# Mutating an antibody Fv against a DUF262 domain-containing protein

The target is a DUF262 domain-containing protein from Cyanophyceae.

Target sequence: MNLQSDKIKQQELIETDIQEGRKKVDYNTVEYPLEFFIEQISQKQIDDELNWDTRQQSYFIESLLMGLPVLNIVIDSNENIIDGKQKLYTTINFVNGHLKLENLNKLSTLNGFHFQDLLLSRQRKFKRMTVRTIVLSPSSDASYWLNYQS

Starting Fv, with heavy (H:) and light (L:) chains each numbered sequentially: VH: EVQLVESGPALVKPTQTLTLTCSFSGFSLSSSYIDISWIRQPPGKALEWLALIDGSPYSTYITYSSSLKTRLTISKDTSKSQVVLTMTNMDPVDTATYYCARNQGDDDSIDDYFDLWGRGTLVTVSS VL: QPVLTQPPSASGTPGQRVTISCSGSSSDTRIFGVSWYQQVPGTAPKLLIYGDDKRASGVPDRFSGSKSATSASLAISGLQSEDEADYYCAAEVIIDKPALVFGGGTKLTVL

Co-folded model of the target and the binder:
Amino acid sequence: MNLQSDKIKQQELIETDIQEGRKKVDYNTVEYPLEFFIEQISQKQIDDELNWDTRQQSYFIESLLMGLPVLNIVIDSNENIIDGKQKLYTTINFVNGHLKLENLNKLSTLNGFHFQDLLLSRQRKFKRMTVRTIVLSPSSDASYWLNYQS
Amino acid sequence: EVQLVESGPALVKPTQTLTLTCSFSGFSLSSSYIDISWIRQPPGKALEWLALIDGSPYSTYITYSSSLKTRLTISKDTSKSQVVLTMTNMDPVDTATYYCARNQGDDDSIDDYFDLWGRGTLVTVSS
Amino acid sequence: QPVLTQPPSASGTPGQRVTISCSGSSSDTRIFGVSWYQQVPGTAPKLLIYGDDKRASGVPDRFSGSKSATSASLAISGLQSEDEADYYCAAEVIIDKPALVFGGGTKLTVL
Repeated sequence: MNLQSDKIKQQELIETDIQEGRKKVDYNTVEYPLEFFIEQISQKQIDDELNWDTRQQSYFIESLLMGLPVLNIVIDSNENIIDGKQKLYTTINFVNGHLKLENLNKLSTLNGFHFQDLLLSRQRKFKRMTVRTIVLSPSSDASYWLNYQS
Repeated sequence: EVQLVESGPALVKPTQTLTLTCSFSGFSLSSSYIDISWIRQPPGKALEWLALIDGSPYSTYITYSSSLKTRLTISKDTSKSQVVLTMTNMDPVDTATYYCARNQGDDDSIDDYFDLWGRGTLVTVSS
Repeated sequence: QPVLTQPPSASGTPGQRVTISCSGSSSDTRIFGVSWYQQVPGTAPKLLIYGDDKRASGVPDRFSGSKSATSASLAISGLQSEDEADYYCAAEVIIDKPALVFGGGTKLTVL
């Protein structure tokens, strides 16, 4: 009797902890077109905060041009980027013409070229790609997300 | 049902600014890979592409003919189903029939083509 | 000088096959995504061919397109009197930077 009552109370505490934990990481998923971010992020922000070298940037752009679904980010309720900043900033840096592609293996013909050297139709289609975005609720603790995507 | 209609002045004086409106029906500009171009044709001469504007609801991709870029402005109002072209400093050599046309392509190809054309509007620039 | 060069005129008799070429202004000009348009005088252009060789909806099988790296061709087989029109190619071309251009046009006469 008392042992069953104690177990039931412990099960209630466990569920309460789970529910409180889940509130700390509450989120929604939204798909934004890349153009949404291009209009909001300045080249100065990119220059100040982009840490990938040209080769890392080029490999990521190669993946995007091949159609791999690698551009995903996490933002908070104020639209601050919590995770995926290097991916997004690299993408915009390329669109702005500030990345000369190098060391590409799969699309090696692109080595030495900029975004503006792509066909106009390819430029339009590139800028219309979607960015899978996790939007944190105001109650979410961003620290849980910093290591989510490594 | 699906159509484009150009409207604007038939006569413009030299140095004036031309404003043309493309009104469309039966489709949405914000659909994937649908863009609007302006193309002109001087009497008895070839077609000349002028400008393109995309259907993005958040931002606008715009491309102009390099030779006319400083004179052209293109804009859209998706709520009114309209695209507007403005061309400054008109000259008698700009006398032409002006068309709006729909560009269409798919996700995996670079194939752009003009699958839908308006009837055109003749603009005469008279000195 | 148009960036895409077409012969200014072409002719044929009913039942014949006619080809109209579209090429870059130099041997180094590459063309991409070729489309072809028919324009009857006094009317708007009408799409015939897109994506180098695909016929638009409602276009008869006697119209066909082909492309190499630097040139394209429209073929009209079984020529008919109603085929008398102006024909334009369009493509993205690369000279210095990519550009979207029309060819100079070809006036086709049916004799």

All structures and binding effects here are computed predictions, not measurements.

(1) Carrying H:G105L and H:I110D, both in CDR-H3, the binder is predicted to attach far more firmly than its parent, the starting Fv. Glycine made no steady contact, whereas leucine lies against the target's S121, R124 and K125 (target residues carry no prefix). H:D110 gives up isoleucine's packing against L119 and R122 but forms salt bridges with R122 and K125. Added nonpolar surface and complementary charge may both contribute, apparently outweighing a few contacts lost elsewhere. This mutant becomes the parent.

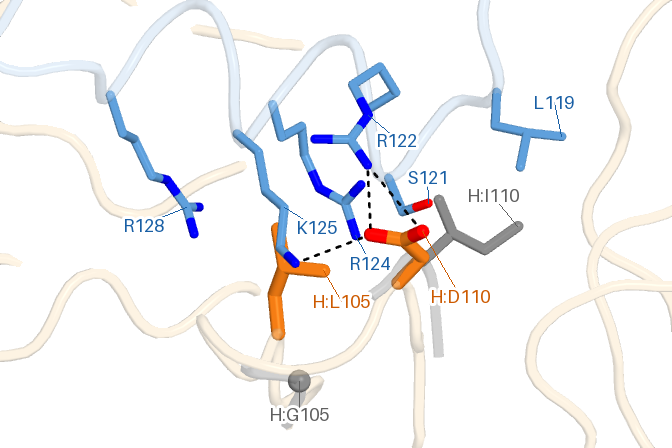
H:I110D and H:G105L near S121, R122, R124 and K125, with old side chains gray, new ones orange and target residues blue. Each close-up shows one of several predicted models, with close polar atoms joined by dashes; the text goes by what most predictions agree on, which may be fewer bonds.

(2) Next to the parent, the mutant with H:S59D, L:I94L and L:L100R is predicted to bind worse. In CDR-H2, H:D59 leaves E39 for E35 and I38 and pairs with K127. Neither new CDR-L3 residue holds a steady contact, so the packing of L:I94 against L119 is gone, as is the salt bridge from H:D35 to R128. These losses may outweigh the new ion pair. The parent stays.

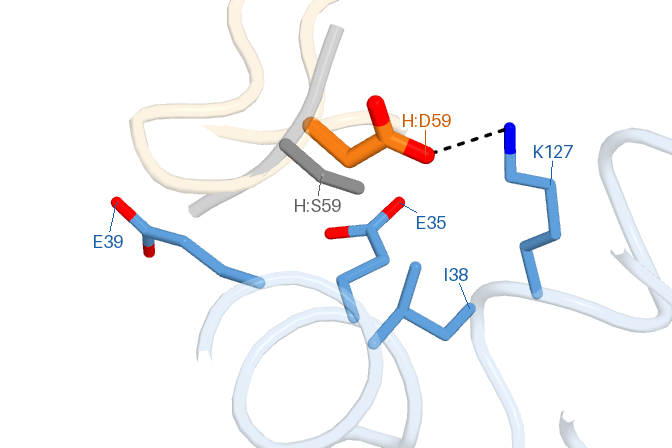
H:S59D with target residues E35, I38, E39 and K127.

(3) With H:Y58E, predicted binding comes out weaker than for the parent. The CDR-H2 tyrosine rests against P33, E35 and F36, while glutamate only grazes P33, and the nearby hydrogen bond from H:S56 to E35 disappears. A carboxylate is probably a poor substitute for a ring on a patch that is partly nonpolar and partly acidic. Tyrosine is retained.

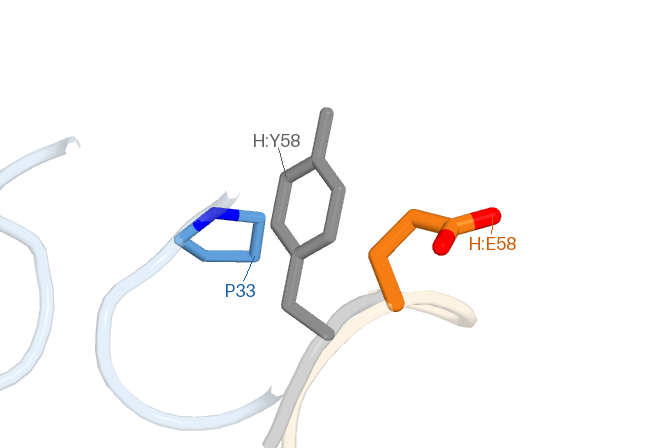
H:Y58E beside P33, with the old binder laid onto the new pose.

(4) Under H:D54P, H:D108E and H:D110I, modelled binding is worse. Proline removes an acid close to E35 in CDR-H2 but makes no steady contact, and H:E108 only brushes K125. Restoring isoleucine at H:110 trades the salt bridges with R122 and K125 for packing against R122. This suggests that the charge matters, although the other mutations may share the cost. None is kept.

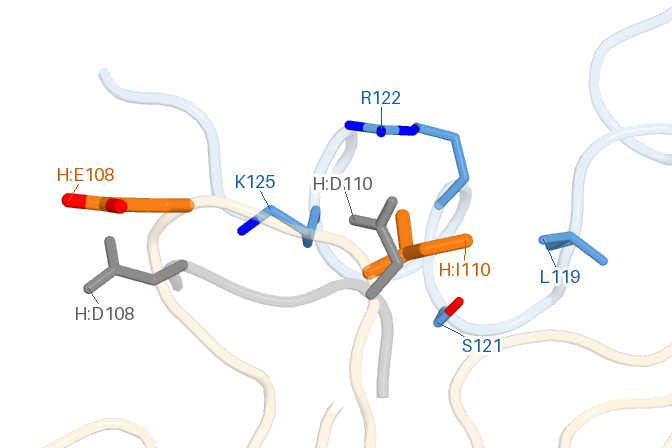
H:D110I and H:D108E with L119, S121, R122 and K125.

(5) Carrying H:Y61L, the binder is expected to attach less firmly. This CDR-H2 tyrosine lies along Q123 and R124 and hydrogen-bonds to Q123. Leucine, shorter and without a hydroxyl, keeps only R124. Surrounding contacts also shift, and H:D35 loses its salt bridge with R128. The site seems to reward both reach and a polar tip, and the parent is unchanged.

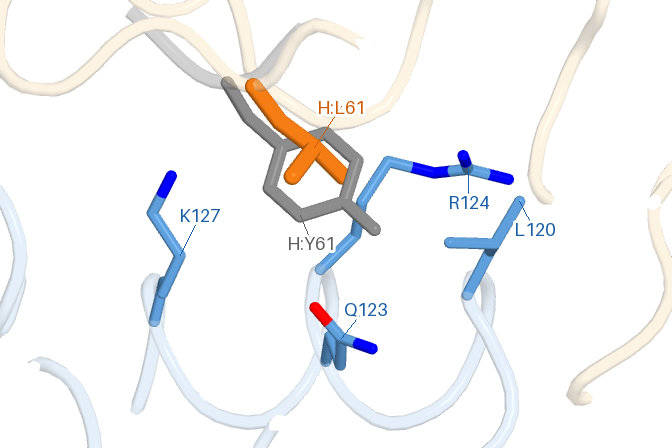
H:Y61L with L120, Q123, R124 and K127.

(6) Next to the parent, the L:E92L mutant is predicted to bind far worse. The CDR-L3 glutamate sits against L119 and L120 and hydrogen-bonds to the backbone of L120 and S121 and to the S121 side chain. With leucine, no reliable complex emerges, so new contacts cannot be described. Leucine cannot accept hydrogen bonds, which likely explains its failure even beside two target leucines. Glutamate stays.

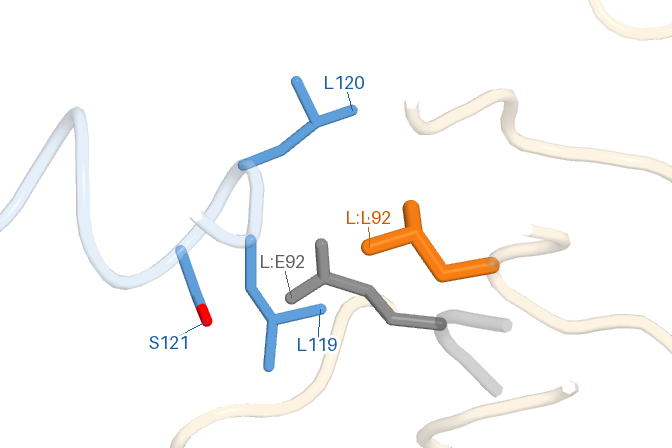
L:E92L with L119, L120 and S121.

(7) With H:S56L, H:D106P and H:D112S, computed binding comes out far weaker than for the parent. H:L56 replaces a hydrogen bond to E35 with packing against E35 and R128. In CDR-H3, proline loses the backbone hydrogen bond to K125, and H:S112 reduces a salt bridge with R124 to a neutral hydrogen bond. Each gives up a polar interaction, and new hydrogen bonds elsewhere apparently do not compensate. All are discarded.

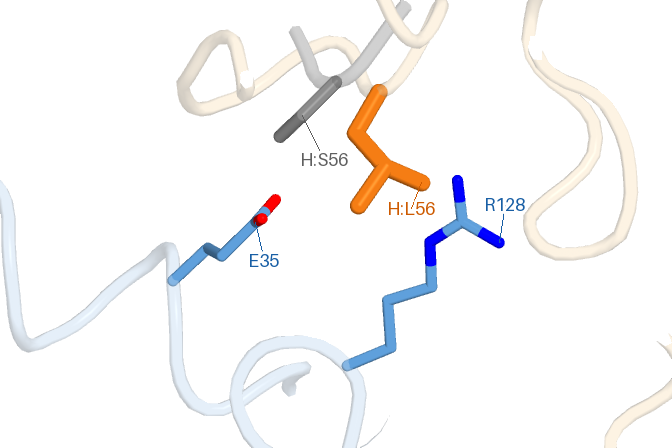
H:S56L with E35 and R128.

(8) Under H:Y58L and L:F32I, predicted binding is far worse. In the parent, H:Y58 covers P33, E35 and F36, and L:F32 in CDR-L1 meets L119. The mutant cannot be placed on the target with confidence. Replacing flat rings with branched chains may spoil the fit at either site, but the effects cannot be separated. The parent stands.

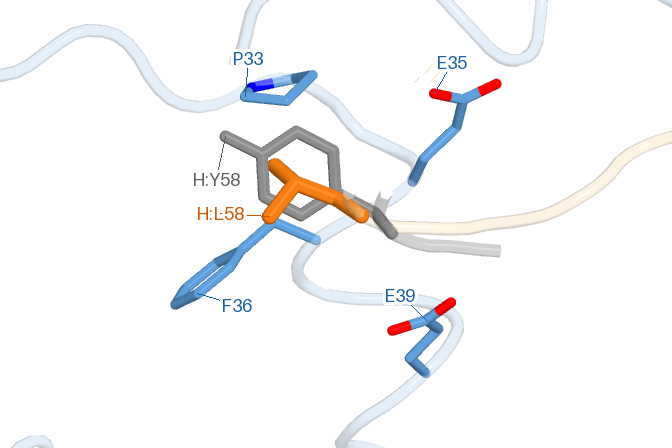
H:Y58L with P33, E35, F36 and E39.

(9) Carrying H:Y33G, the binder is predicted to attach more firmly. The CDR-H1 tyrosine leaned against R128, which glycine scarcely reaches. However, H:D54 regains a salt bridge with R128 that was lost in mutant 1, and L:P98 picks up L120. Removing the ring plausibly lets the arginine settle against its acidic partner. This mutant is the new parent.

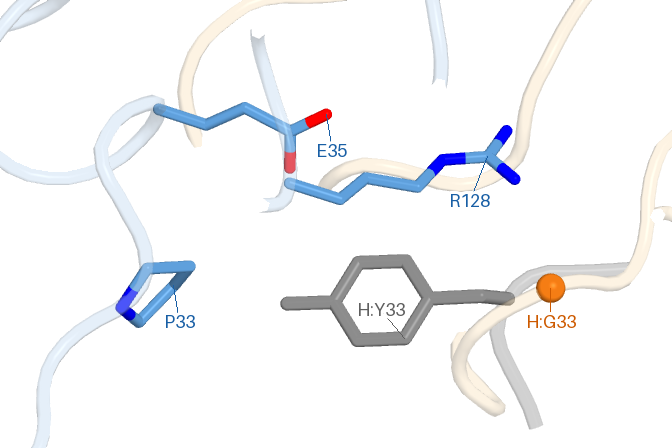
H:Y33G with P33, E35 and R128.

(10) Next to this parent, the mutant with H:T60Y, H:Y61F and H:D107G is predicted to bind far worse. H:60 is marginal to K127 with either side chain. H:F61 preserves the packing along Q123 and R124 but lacks the hydroxyl that bonds to Q123, and H:G107 in CDR-H3 loses a backbone hydrogen bond to K125. Either missing bond could contribute. The mutations are dropped.

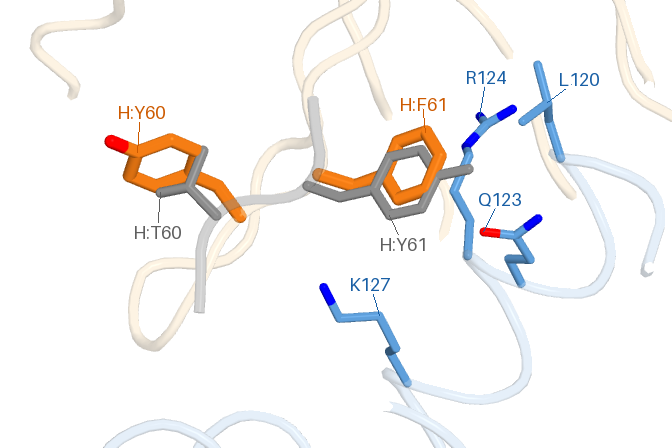
H:Y61F and H:T60Y with L120, Q123, R124 and K127.

(11) With H:D107I alone, modelled binding comes out far weaker than for the parent. The backbone hydrogen bond to K125 is again lost, and isoleucine hardly meets the lysine. Since glycine also loses this bond, bulk is unlikely to be the whole explanation. Aspartate may both shape the loop and offer favorable charge near K125, and it is retained.

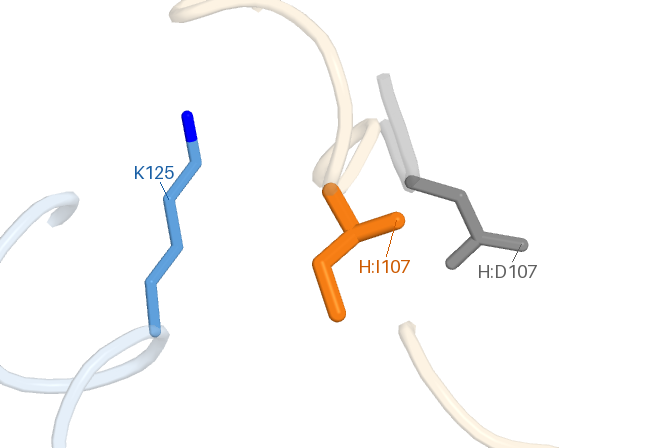
H:D107I beside K125.

(12) Under H:S59W, L:F32V and L:P98N, predicted binding is essentially unaffected. Tryptophan loses serine's side-chain hydrogen bond to K127 but packs against that lysine and reaches V95. L:V32 still meets L119, so a ring is not required for that contact. In CDR-L3, L:N98 replaces proline's packing against D117 and L118 with hydrogen bonds to their backbone. The exchanges may be neutral or may cancel, and the parent stays.

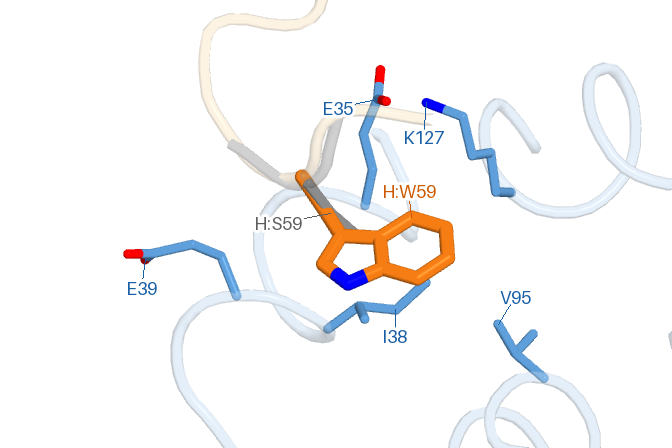
H:S59W with E35, I38, E39, V95 and K127.

(13) Carrying H:Y58W, H:D108L and L:L100I, the binder is expected to attach less firmly. Tryptophan keeps P33 and E35 but loses F36. H:L108 makes no steady contact, and it removes an acid from the edge of K125. L:I100 sits more closely against L120, yet this apparently cannot offset the altered ring or the missing charge. None is carried forward.

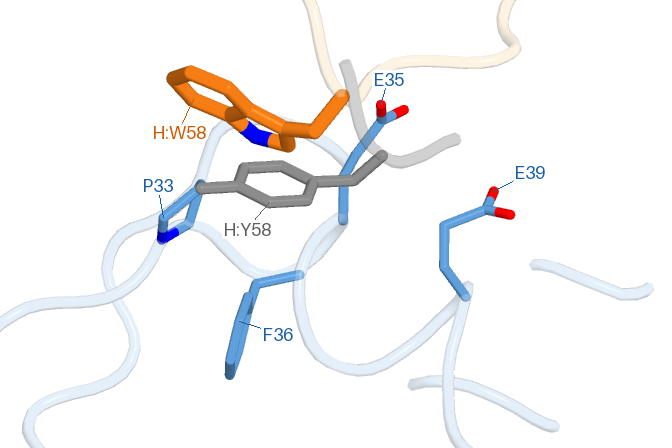
H:Y58W with P33, E35, F36 and E39.

(14) Next to the parent, the mutant with H:G33I, H:Y61R and L:I94L is predicted to bind worse. H:I33 only skims R128, and L:L94 maintains contact with L119. H:R61 abandons Q123 and R124 to lie along K127 and R128 and pair with E35. Meanwhile R128 switches its salt bridge from H:D54 to H:D107. Placing a cation among basic residues may cost more than its ion pair returns. The parent is kept.

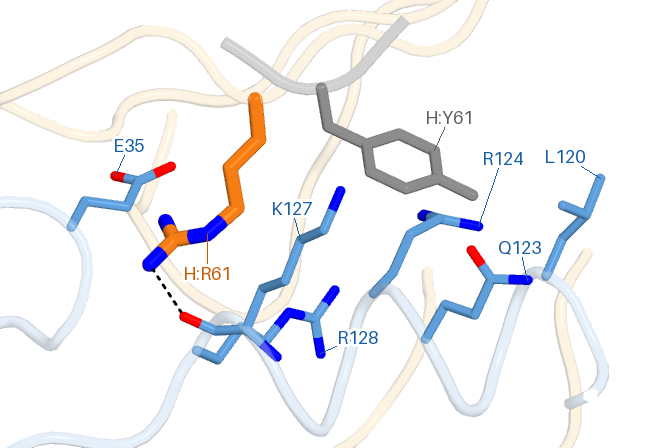
H:Y61R with E35, L120, Q123, R124, K127 and R128.

(15) With H:S59D, H:S109T and L:F32H, predicted binding comes out stronger than for the parent. H:D59 turns serine's hydrogen bond with K127 into a salt bridge, keeps I38 and withdraws from E35. H:T109 has no steady contact, though its neighbor H:D107 now forms a salt bridge with K125, and L:H32 still meets L119. Better charge pairing is a plausible cause, but H:S59D also appeared in mutant 2 and cannot be credited alone. All three enter the parent.

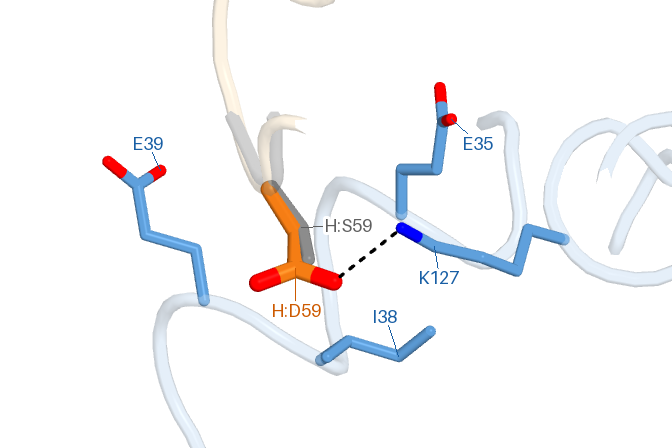
H:S59D with E35, I38, E39 and K127.

(16) Under H:D54W, H:P57R and L:P98M, computed binding is far worse. Tryptophan spreads over E35, R124, K127 and R128 but forfeits the salt bridge with R128, and H:D59 loses its contact with I38. H:R57 finds no steady partner. Methionine only grazes L120, where proline fitted against L118, L119 and L120. Both CDR-H2 and CDR-L3 seem to be disturbed, and the parent stays.

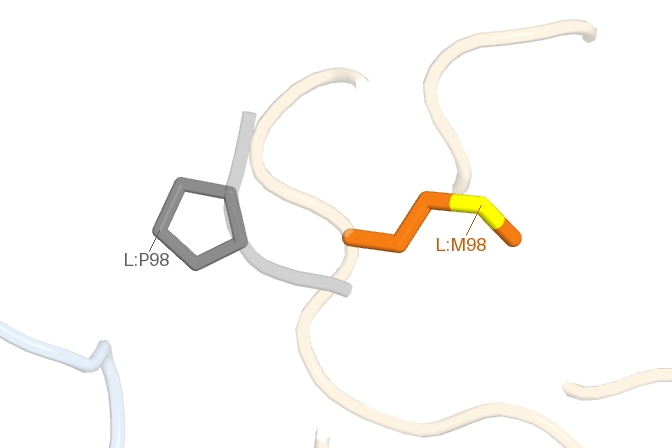
L:P98M, with the old binder laid onto the new pose and no target residue close enough to be drawn.

(17) Carrying H:L52F, H:Y58W and H:D110Y, the binder is predicted to attach far less firmly. H:F52 still meets R124, and H:W58 keeps all of tyrosine's partners, so their contacts explain little. H:Y110 lies against K125 but loses the salt bridges with R122 and K125, while H:D106 and H:D107 also lose their bonds to K125. As in mutant 4, removing this acid is a likely cause, though not an isolated one. The parent is retained.

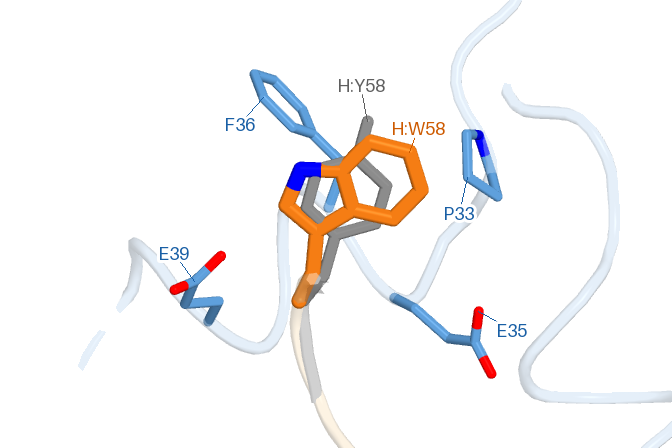
H:Y58W with P33, E35, F36 and E39.

The best design is mutant 15, which carries H:Y33G, H:S59D, H:G105L, H:S109T, H:I110D and L:F32H. Its modelled interface is confident, and it is predicted to bind far better than the starting Fv.

Final sequence: VH: EVQLVESGPALVKPTQTLTLTCSFSGFSLSSSGIDISWIRQPPGKALEWLALIDGSPYDTYITYSSSLKTRLTISKDTSKSQVVLTMTNMDPVDTATYYCARNQLDDDTDDDYFDLWGRGTLVTVSS VL: QPVLTQPPSASGTPGQRVTISCSGSSSDTRIHGVSWYQQVPGTAPKLLIYGDDKRASGVPDRFSGSKSATSASLAISGLQSEDEADYYCAAEVIIDKPALVFGGGTKLTVL

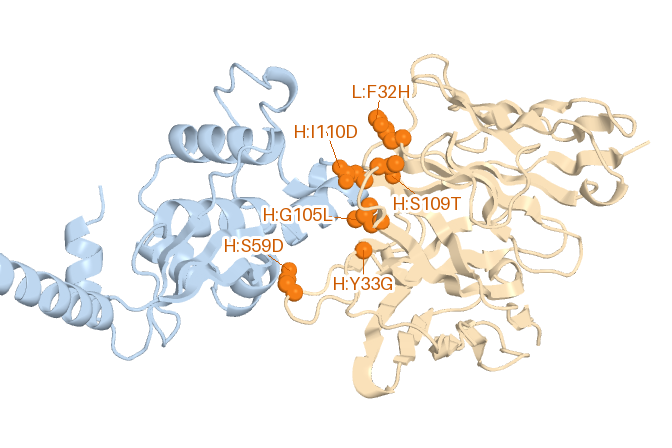
The final complex, with the target pale blue, the binder pale orange and side chains that differ from the start as orange spheres.

The predictions favor a binder that answers the target's basic helix with aspartates: H:D110 for R122 and K125, H:D106 and H:D107 for K125, H:D35 and H:D112 for R124, H:D59 for K127, and H:D35 and H:D54 for R128. Among these, only H:D107 was tested alone. Leucine at H:105 adds packing along the same helix, while glycine at H:33 seems to leave room for R128.

Elsewhere, the predictions favor glutamate at L:92 to hydrogen-bond with L120 and S121, tyrosine at H:58 over P33 and F36, and tyrosine at H:61 to reach Q123. L:H32, L:I94 and L:P98 surround L119, where some substitution appears tolerable. The changes to avoid are replacing a paired carboxylate with a nonpolar group, placing an acid at H:58, and adding bulk at the expense of an existing salt bridge or hydrogen bond.